# Changing an antibody against fluoroacetyl-CoA thioesterase

The target is a bacterial fluoroacetyl-CoA thioesterase: MEFNFKEGTSIFKEAKVTENDTALKMGSGDLEVYATPAMIALMENTAKSSVIHELPVGYTTVGIEMNVKHIKGSPVGANIKCSAILIKADGKKLFFDIEASDDEGPIGNGSHIRYVVNSDDFMKRIKI

The starting antibody Fv, numbered sequentially along each chain, is: VH: QITLKESGPTLVKPTQTLTLTCSFSGFSLDDVRVRVGWIRQPPGKALEWLALINWNDNKGHTTSLKTRLTISKDTSKNQVVLTMTNMDPVDTATYYCARLRHIKGAFVRVFDIWGQGTTVTVSS VL: ELVLTQPPSVSAAPGQKVTISCSGSSGIIELLGVSWYQQLPGTAPKLLIYDNNKRPSGIPDRFSGSKSGTSATLGITGLQTGDEADYYCGTVSLAQRYAVFGGGTELTVL

Computed backbone of the complex, before any changes:
């Protein structure tokens, strides 16, 4: 199977911080602030979505590495903006740079690697 | 060779609408790695970013001028157009268009190629 | 809001070294980093340094960049009279679809 990914492709996503996205609610911390795992989930979703239209039917990507900084807290109700850029495509390996901001400025960034898989084949391997 | 060139009126009256065109060659907005932006510089003052547009029509505008600015593109003509309404003498500046590009192996945050600029005077 | 701050001017003698600082509001330097632009009198800006410390082809190695904490620095060694220019730091937030430049620094070679 040949894949034709365009390095430099990017998309943008927004999310509003809910009470369910807080560190307190998710159990990742004690404070009612935007949880790092919630930011990472948005980042990963943004990266996945940036290449979805370039995949053949039956194919998806899975995350294999995430390296993230989260340096600023955001309150419930904050608007989070996220951008992902495909910086390199090396066969089935896709390398992304990701940025997140709230209304006051940048809150985090990350590098991320996703791997192209056939959905059915991948699920069969998990189910022995 | 990569070039960008700004064109449009050099004199407008207060309250008029300014329309500037950036014509470029040597690259295309079909390239997902490329965006085009507008920056202005009042005489003797700092650079001020105005707007940007990318290949899939995503746009950004400086917050203070957002309601006055429109940016659009014609990919087949290699052109980007900036429209700015309700011009005022404080808007007198040199207006530049520039390419914002992804550089492999780096987080892309650079205006790497600039036009020569066009000076717009807003006066009665 | 993204804000970058630079000193308004610096000066040094030919052959010497000068540094130009750029500080940012929260998150900018730490996460986005900066690029540097040179604007010679009467000309358009030209990219000098990208990604904090990388030089495009054709920029001599006497121009350098670095960052530490919330600050970025442009260094120029072996100053020449042709280096007299305005220098800008700048960056882009792709998530906010927004760009910003510092206020610029006028370099005088005495």
């Amino acid at each position: 199977m040949e894949f034709n990914f365009k390095e430099g492709t990017s998309i943008f996503k927004e999310a509003k911080v809910t009470e369910n996205d807080t560190a307190l609610k998710m159990g990742s911390g004690d404070l009612e602030v935007y949880a790092t795992p919630a930011m990472i989930a948005l980042m990963e979703n943004t990266a996945k979505s940036s290449v979805i239209h370039e995949l053949p039917v039956g194919y998806t990507t899975v995350g294999i590495e995430m390296n993230v900084k989260h340096i600023k807290g955001s309150p419930v109700g904050a608007n989070i903006k996220c951008s992902a850029i495909l910086i390199k495509a090396d066969g089935k390996k896709l390398f992304f740079d990701i940025e997140a901001s709230d209304d006051e400025g940048p809150i985090g960034n990350g590098s991320h690697i996703r791997y192209v898989v056939n959905s059915d084949d991948f699920m069969k391997r998990i189910k022995i | 060779q990569i070039t960008l060139k700004e064109s449009g009126p050099t004199l407008v009256k207060p309250t008029q609408t300014l329309t500037l065109t950036c014509s470029f060659s040597g690259f295309s907005l079909d390239d997902v790695r490329v965006r085009v932006g507008w920056i202005r510089q009042p005489p003797g003052k700092a650079l001020e970013w105005l707007a940007l547009i990318n290949w899939n029509d995503n746009k950004g505008h400086t917050t203070s001028l957002k309601t006055r600015l429109t940016i659009s593109k014609d990919t087949s003509k290699n052109q980007v157009v900036l429209t700015m309404t309700n011009m005022d003498p404080v808007d007198t500046a040199t207006y530049y268009c520039a390419r914002l590009r992804h550089i492999k192996g780096a987080f892309v945050r650079v205006f790497d190629i600039w036009g020569q600029g066009t000076t717009v005077t807003v006066s009665s | 809001e993204l804000v970058l701050t630079q000193p308004p001017s610096v000066s040094a003698a030919p052959g010497q070294k000068v540094t130009i600082s750029c500080s940012g509001s929260s998150g900018i330097i730490e996460l986005l980093g900066v690029s540097w632009y040179q604007q010679l009198p009467g000309t358009a800006p030209k990219l000098l340094i990208y990604d904090n410390n990388k030089r495009p082809s054709g920029i001599p190695d006497r121009f350098s960049g670095s960052k530490s904490g919330t600050s970025a620095t442009l260094g120029i060694t072996g100053l020449q009279t042709g280096d007299e220019a305005d220098y800008y730091c700048g960056t882009v937030s792709l998530a906010q679809r927004y760009a910003v430049f510092g206020g610029g620094t006028e370099l005088t070679v005495l």

Every structure here, and every verdict on whether a change helps or harms binding, is computed rather than measured.

## Step 1: light-chain L31S/A95P

Light-chain L31, in CDR-L1, rests against target K69, I71 and P106 through N109, and its backbone hydrogen-bonds to N109. Light-chain A95, in CDR-L3, touches target K81, C82 and E99. Would you expect L31S/A95P to loosen the antibody's hold?

Prediction: Yes, the modelled hold loosens, and the starting design stays. The variant cannot be placed reliably on the target, and either change could be responsible.

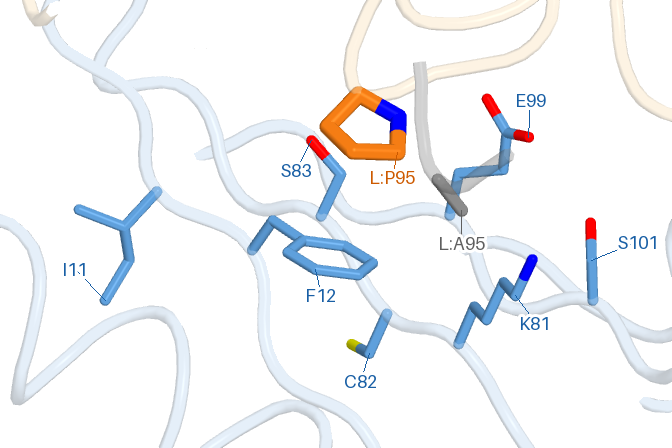
Light-chain A95P is laid onto the earlier pose, with the old side chain gray, the new one orange and target residues, including K81, C82 and E99, blue. Throughout, dashed lines are the polar contacts of just the one model drawn; a bond that most other predictions lack is treated as absent in the text.

## Step 2: light-chain L31S

Here small, polar serine alone replaces the leucine that lies against target I71 and P106 through N109. How does light-chain L31S change binding?

Prediction: It erodes predicted binding and is set aside. No dependable pose emerges, but serine is probably too short and polar to cover the surface that leucine covers.

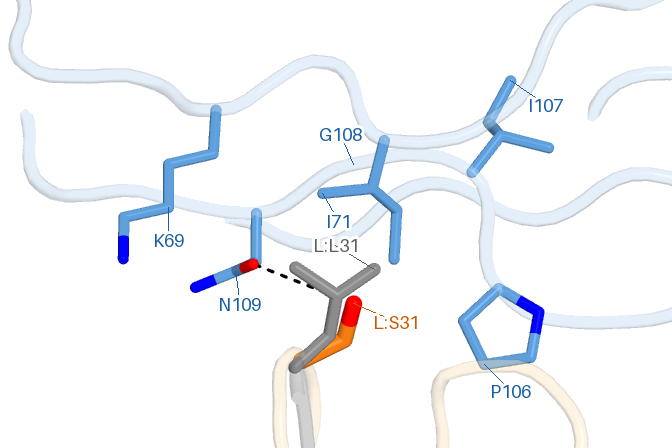
Light-chain L31S is shown with target K69, I71 and P106 through N109.

## Step 3: light-chain G27L

Light-chain G27, in CDR-L1, only grazes target I71 and P106. After G27L adds a hydrophobic side chain, does the antibody attach better?

Prediction: No, it is expected to attach less well, so glycine stays. The new contacts are uncertain. The loop may lack room for leucine, or need a backbone shape that glycine adopts more easily.

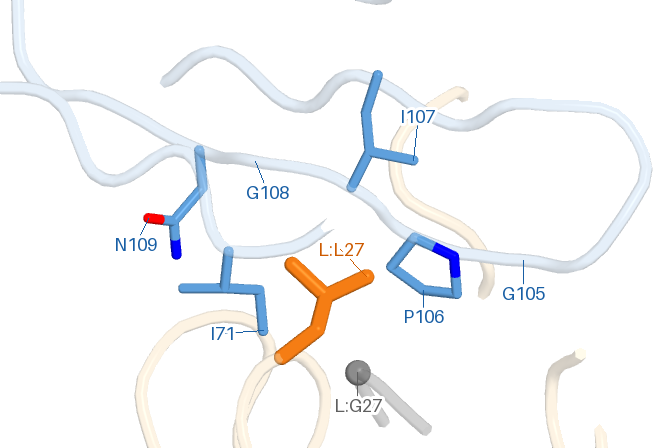
Light-chain G27L is laid onto the earlier pose near target I71 and G105 through N109.

## Step 4: light-chain L31R

Long, positively charged arginine replaces the leucine beside target K69, I71 and P106. How does light-chain L31R look for binding?

Prediction: Poor; computed binding deteriorates, and leucine stays. There is no reliable structure to inspect, but a positive charge plausibly suits neither the nonpolar patch nor the target's nearby K69.

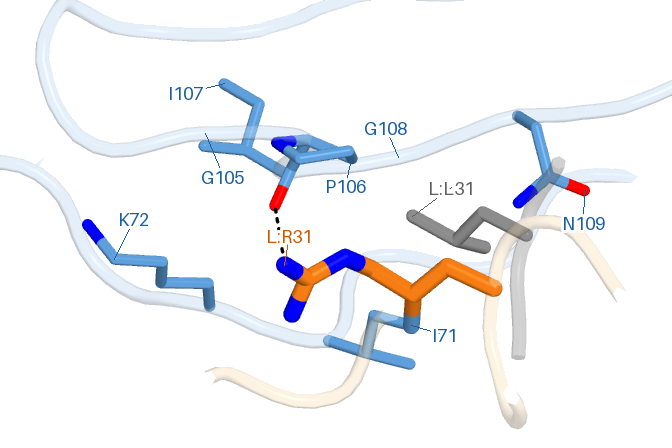
Light-chain L31R appears with target I71, K72 and G105 through N109.

## Step 5: heavy-chain R35F

Heavy-chain R35, in CDR-H1, hydrogen-bonds to target S10, which a phenylalanine side chain cannot do. Does R35F give the target a stronger partner than the best design so far?

Prediction: Yes, a stronger partner in the model, and R35F is carried forward. The ring settles against target F12, as does heavy-chain N58. Heavy-chain H102 gains contact with target I85, and heavy-chain R109 hydrogen-bonds to the backbone of target G8. Aromatic packing, together with these neighboring adjustments, likely outweighs the lost bond.

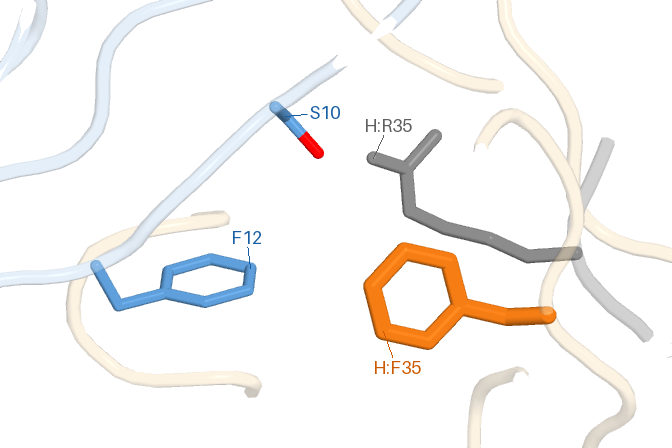
Heavy-chain R35F is shown beside target S10 and F12.

## Step 6: heavy-chain V108F / light-chain L31G

Heavy-chain V108, in CDR-H3, has no lasting contact with the target, while light-chain L31 covers target I71 and P106 through N109. Would you expect V108F/L31G to loosen the hold?

Prediction: Yes, the predicted hold loosens greatly, and neither change is kept. The variant has no trustworthy pose. Removing the leucine side chain is the likelier cause, although this step cannot separate the two changes.

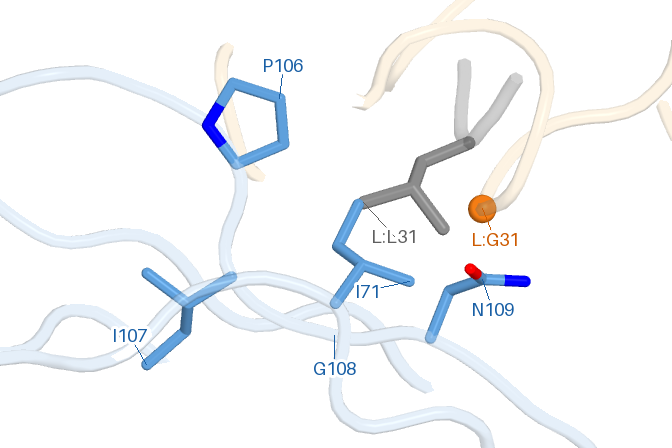
Light-chain L31G is shown with target I71 and P106 through N109.

## Step 7: heavy-chain N56E / light-chain S26D

Heavy-chain N56, in CDR-H2, makes no consistent target contact, and light-chain S26, in CDR-L1, just brushes target P106. Both replacements add negative charge. What does N56E/S26D do to binding?

Prediction: It boosts computed binding, and both changes join R35F in the best design so far. Light-chain D26 lies against target K72, while heavy-chain E56 skims target S10. An aspartate near a lysine may bring favorable electrostatics, but neither change can be credited alone.

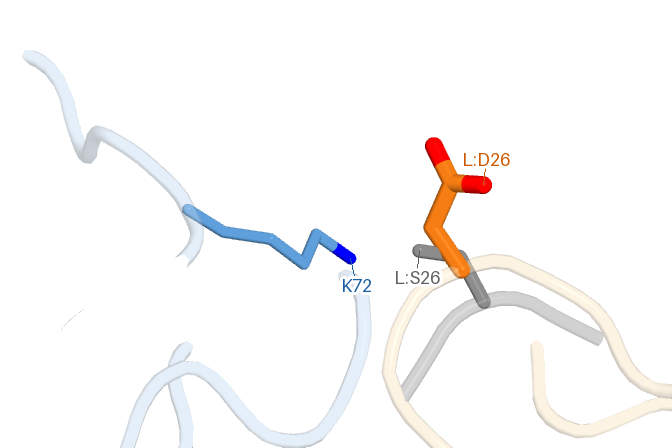
Light-chain S26D appears beside target K72.

## Step 8: heavy-chain H102K

Heavy-chain H102, in CDR-H3, leans on target I85. After H102K trades its ring for a flexible, charged chain, does the antibody attach better?

Prediction: No, it is predicted to attach far less well, so histidine stays. Where the lysine would sit is unclear. A compact, largely neutral ring probably suits the nonpolar isoleucine better than a charge that needs water around it.

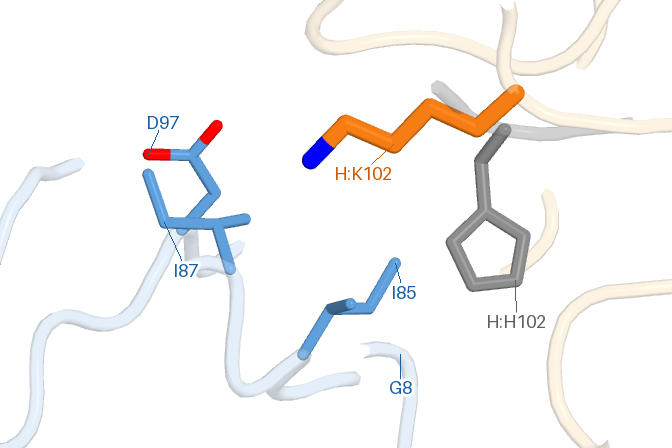
Heavy-chain H102K is laid onto the earlier pose near target G8, I85, I87 and D97.

## Step 9: light-chain A95P

Light-chain A95 fits against target K81, C82 and E99, and in the best design so far its backbone hydrogen-bonds to target S83 and E99. How does A95P look on its own?

Prediction: Very poor; modelled binding deteriorates sharply, and alanine stays. Proline touches all of those residues, but the hydrogen bonds disappear, and light-chain L31 loses contact with target K69. Proline has no backbone NH to donate and restricts the loop's shape, which likely explains the loss.

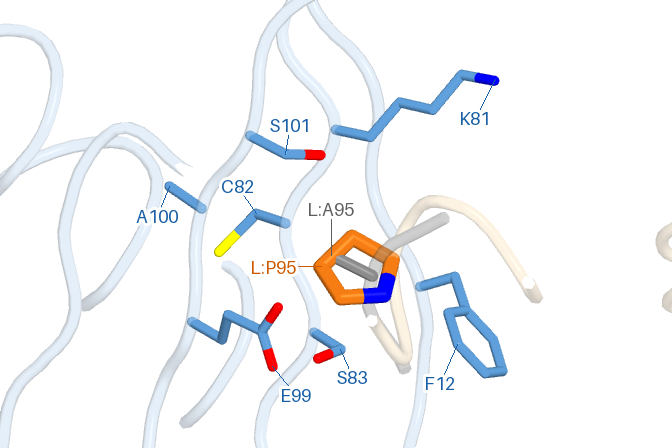
Light-chain A95P is shown among target K81, C82, S83 and E99.

## Step 10: light-chain I28N

Light-chain I28, in CDR-L1, makes only glancing contact with target P106. Does I28N, which is similar in size but polar, give the target a stronger partner?

Prediction: No, a much weaker one is expected, and isoleucine stays. The variant cannot be positioned with confidence, and so faint a contact does not explain the result. The isoleucine may support the loop that presents light-chain L31.

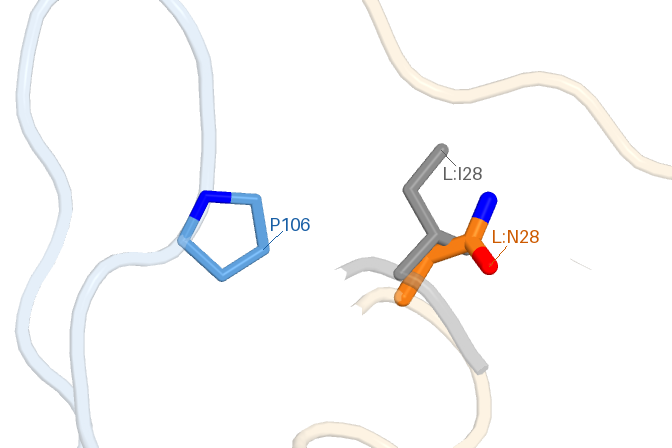
Light-chain I28N appears beside target P106.

## Step 11: light-chain L94W/R97K

In CDR-L3, the backbone of light-chain L94 hydrogen-bonds to target E99, and light-chain R97 lies against target F12. Would you expect L94W/R97K to loosen the hold?

Prediction: Yes, the computed hold loosens greatly, and the pair is dropped. Yet W94 keeps the bond and touches target F12, S83 and I85, K97 still meets F12, and heavy-chain F107 gains contact with target E99. These contacts do not explain the loss. Tryptophan may strain the fit, or lysine may substitute poorly for arginine.

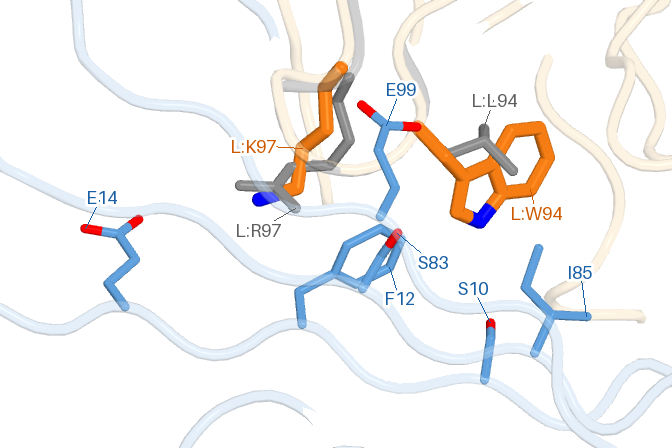
Light-chain L94W/R97K is shown with target F12, E14, S83, I85 and E99.

## Step 12: light-chain A95K/R97Y

Light-chain A95 sits against target K81, C82 and E99 and bonds through its backbone to S83 and E99, while light-chain R97 touches target F12. How does A95K/R97Y change binding?

Prediction: It severely erodes predicted binding, and neither change is kept. No reliable pose is available. Lysine may crowd alanine's site and repel target K81, though replacing the arginine could also matter.

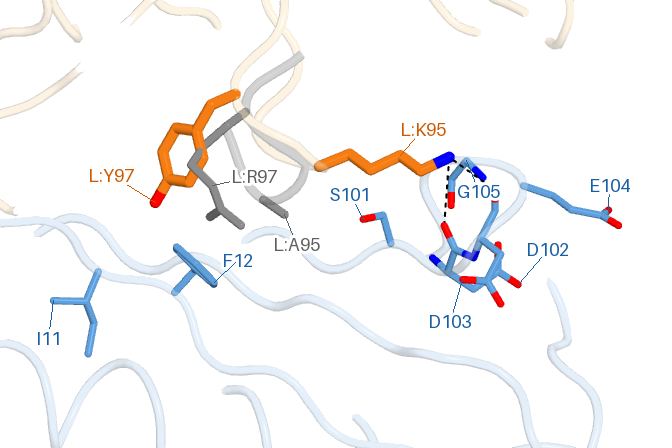
Light-chain A95K/R97Y appears with target I11, F12 and S101 through G105.

## Step 13: light-chain L31V/L32G

Light-chain L31 covers the patch around target I71 and P106, and its CDR-L1 neighbor L32 touches target E99 and P106. After L31V/L32G shrinks both, does the antibody attach better?

Prediction: No, it attaches far less well in the model, so both leucines stay. The new arrangement is uncertain. Thinner packing around target P106 is a plausible cause, but each change's share is unknown.

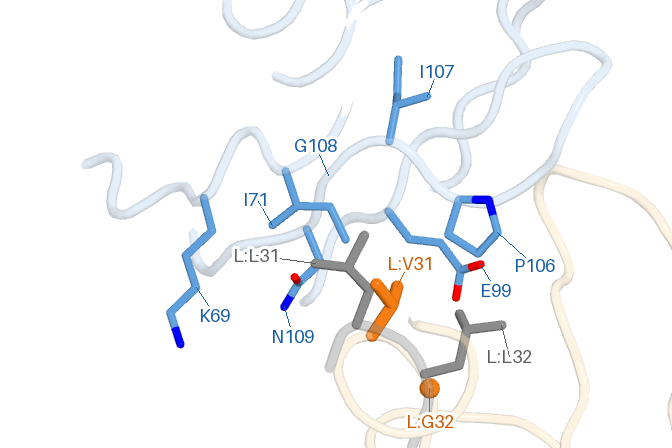
Light-chain L31V/L32G is shown with target K69, I71, E99 and P106 through N109.

## Step 14: light-chain L31G

This change alone removes the side chain that spans target K69, I71 and P106 through N109. How does light-chain L31G look for binding?

Prediction: Very poor; expected binding falls steeply, and leucine stays. No convincing pose emerges, but glycine probably leaves a gap and makes the loop more flexible. The change is thus damaging even without the heavy-chain V108F of step 6.

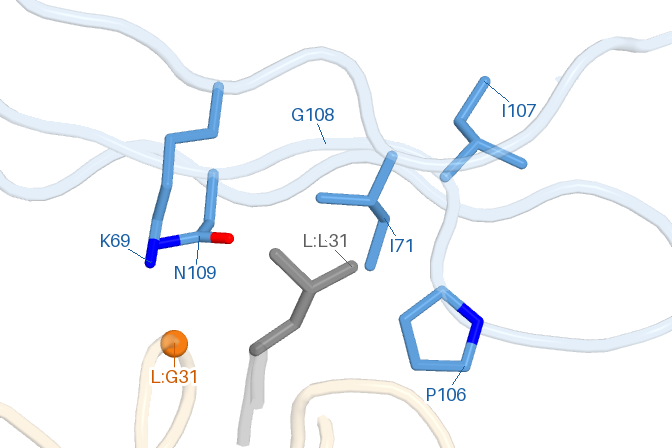
Light-chain L31G appears with target K69, I71 and P106 through N109.

## Step 15: light-chain L31N

Asparagine is close in size to the leucine that rests on target I71 and P106 through N109, but it ends in a polar amide. Does light-chain L31N give the target a stronger partner?

Prediction: No, a far weaker one is predicted, and the change is dropped. Its contacts cannot be read reliably. Taken with serine, arginine and glycine, it suggests that this site needs nonpolar character as well as suitable size.

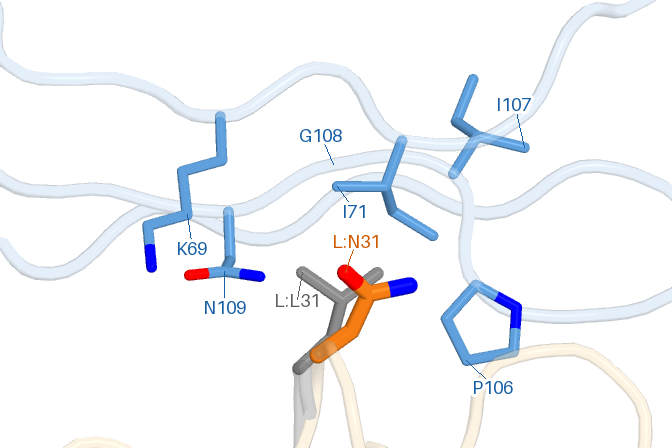
Light-chain L31N is shown with target K69, I71 and P106 through N109.

## Step 16: heavy-chain F107G

Heavy-chain F107, in CDR-H3, presses against target D97. Would you expect F107G, which removes the whole side chain, to loosen the hold?

Prediction: No, the modelled hold tightens, and F107G is carried forward. Glycine only brushes target I85, I87 and D97, so added packing does not explain the gain. Removing a nonpolar ring may leave the aspartate better hydrated, or glycine may let the loop settle more comfortably.

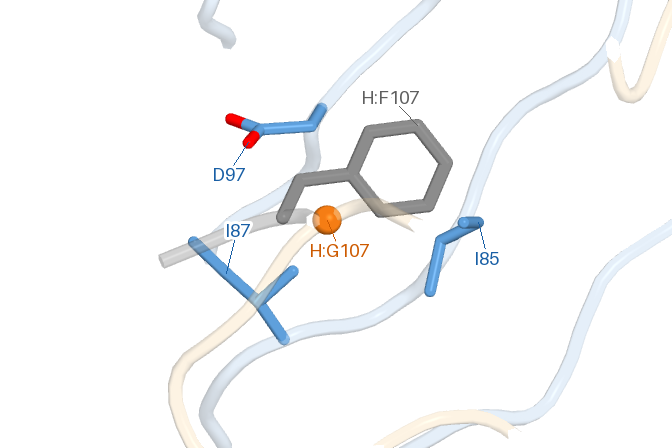
Heavy-chain F107G appears with target I85, I87 and D97.

## Step 17: light-chain L31Y/A95Y

Light-chain L31 still meets target K69, I71 and P106 through N109, and light-chain A95 still fits against target K81, C82 and E99. After L31Y/A95Y puts a large ring at each site, does the antibody attach better?

Prediction: No, it is expected to attach far less well, and neither change is kept. The variant has no dependable pose. Tyrosine may be too bulky for either site, or for both.

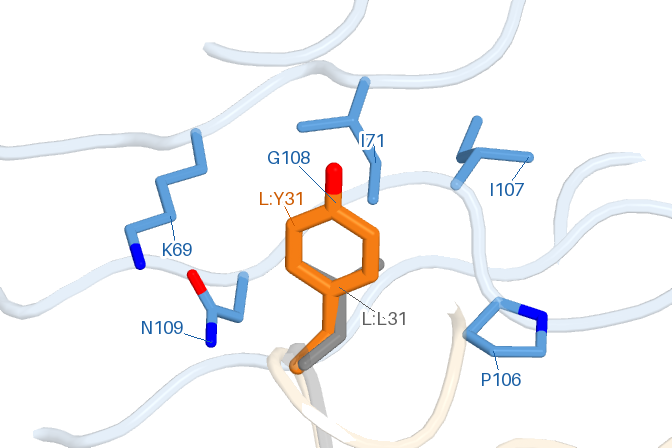
Light-chain L31Y is laid onto the earlier pose near target K69, I71 and P106 through N109.

## The resulting design and what the target favors

The best design overall carries heavy-chain R35F/N56E/F107G and light-chain S26D: VH: QITLKESGPTLVKPTQTLTLTCSFSGFSLDDVRVFVGWIRQPPGKALEWLALINWEDNKGHTTSLKTRLTISKDTSKNQVVLTMTNMDPVDTATYYCARLRHIKGAGVRVFDIWGQGTTVTVSS VL: ELVLTQPPSVSAAPGQKVTISCSGSDGIIELLGVSWYQQLPGTAPKLLIYDNNKRPSGIPDRFSGSKSGTSATLGITGLQTGDEADYYCGTVSLAQRYAVFGGGTELTVL

It is predicted to bind far better than the starting design, with moderate confidence in the modelled interface.

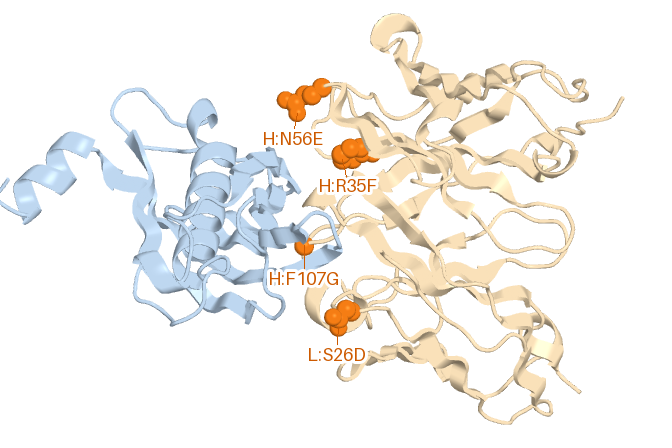
The whole final complex shows the target in pale blue, the antibody in pale orange and the side chains that differ from the start as orange spheres.

The predictions favor keeping the hydrophobic residues of CDR-L1. Light-chain L31 covers target I71 and P106 through N109 and bonds through its backbone to N109, and every variant that replaces it fares worse. Light-chain L32 adds packing on target P106, while light-chain I28 seems to matter indirectly.

In CDR-L3, they favor a backbone free to hydrogen-bond to target S83 and E99, with a small alanine at light-chain position 95. In the final model, light-chain L94 rests on target F12, S83 and I85, and light-chain R97 touches target F12 and forms a salt bridge with E14, despite lying near positive K81. Polar light-chain S93 and Q96 hydrogen-bond to target E99 and S101, respectively.

On the heavy chain, the predictions favor phenylalanine at 35 facing target F12, histidine over lysine at 102, and glycine over phenylalanine at 107. Acidic residues at heavy-chain 56 and light-chain 26 are favored as a pair. The changes to avoid are tiny, polar or charged residues at light-chain 31, leucine at light-chain 27, asparagine at light-chain 28 and proline at light-chain 95. Extra bulk at light-chain 94 or 95 also looks unfavorable, although that evidence comes only from paired changes.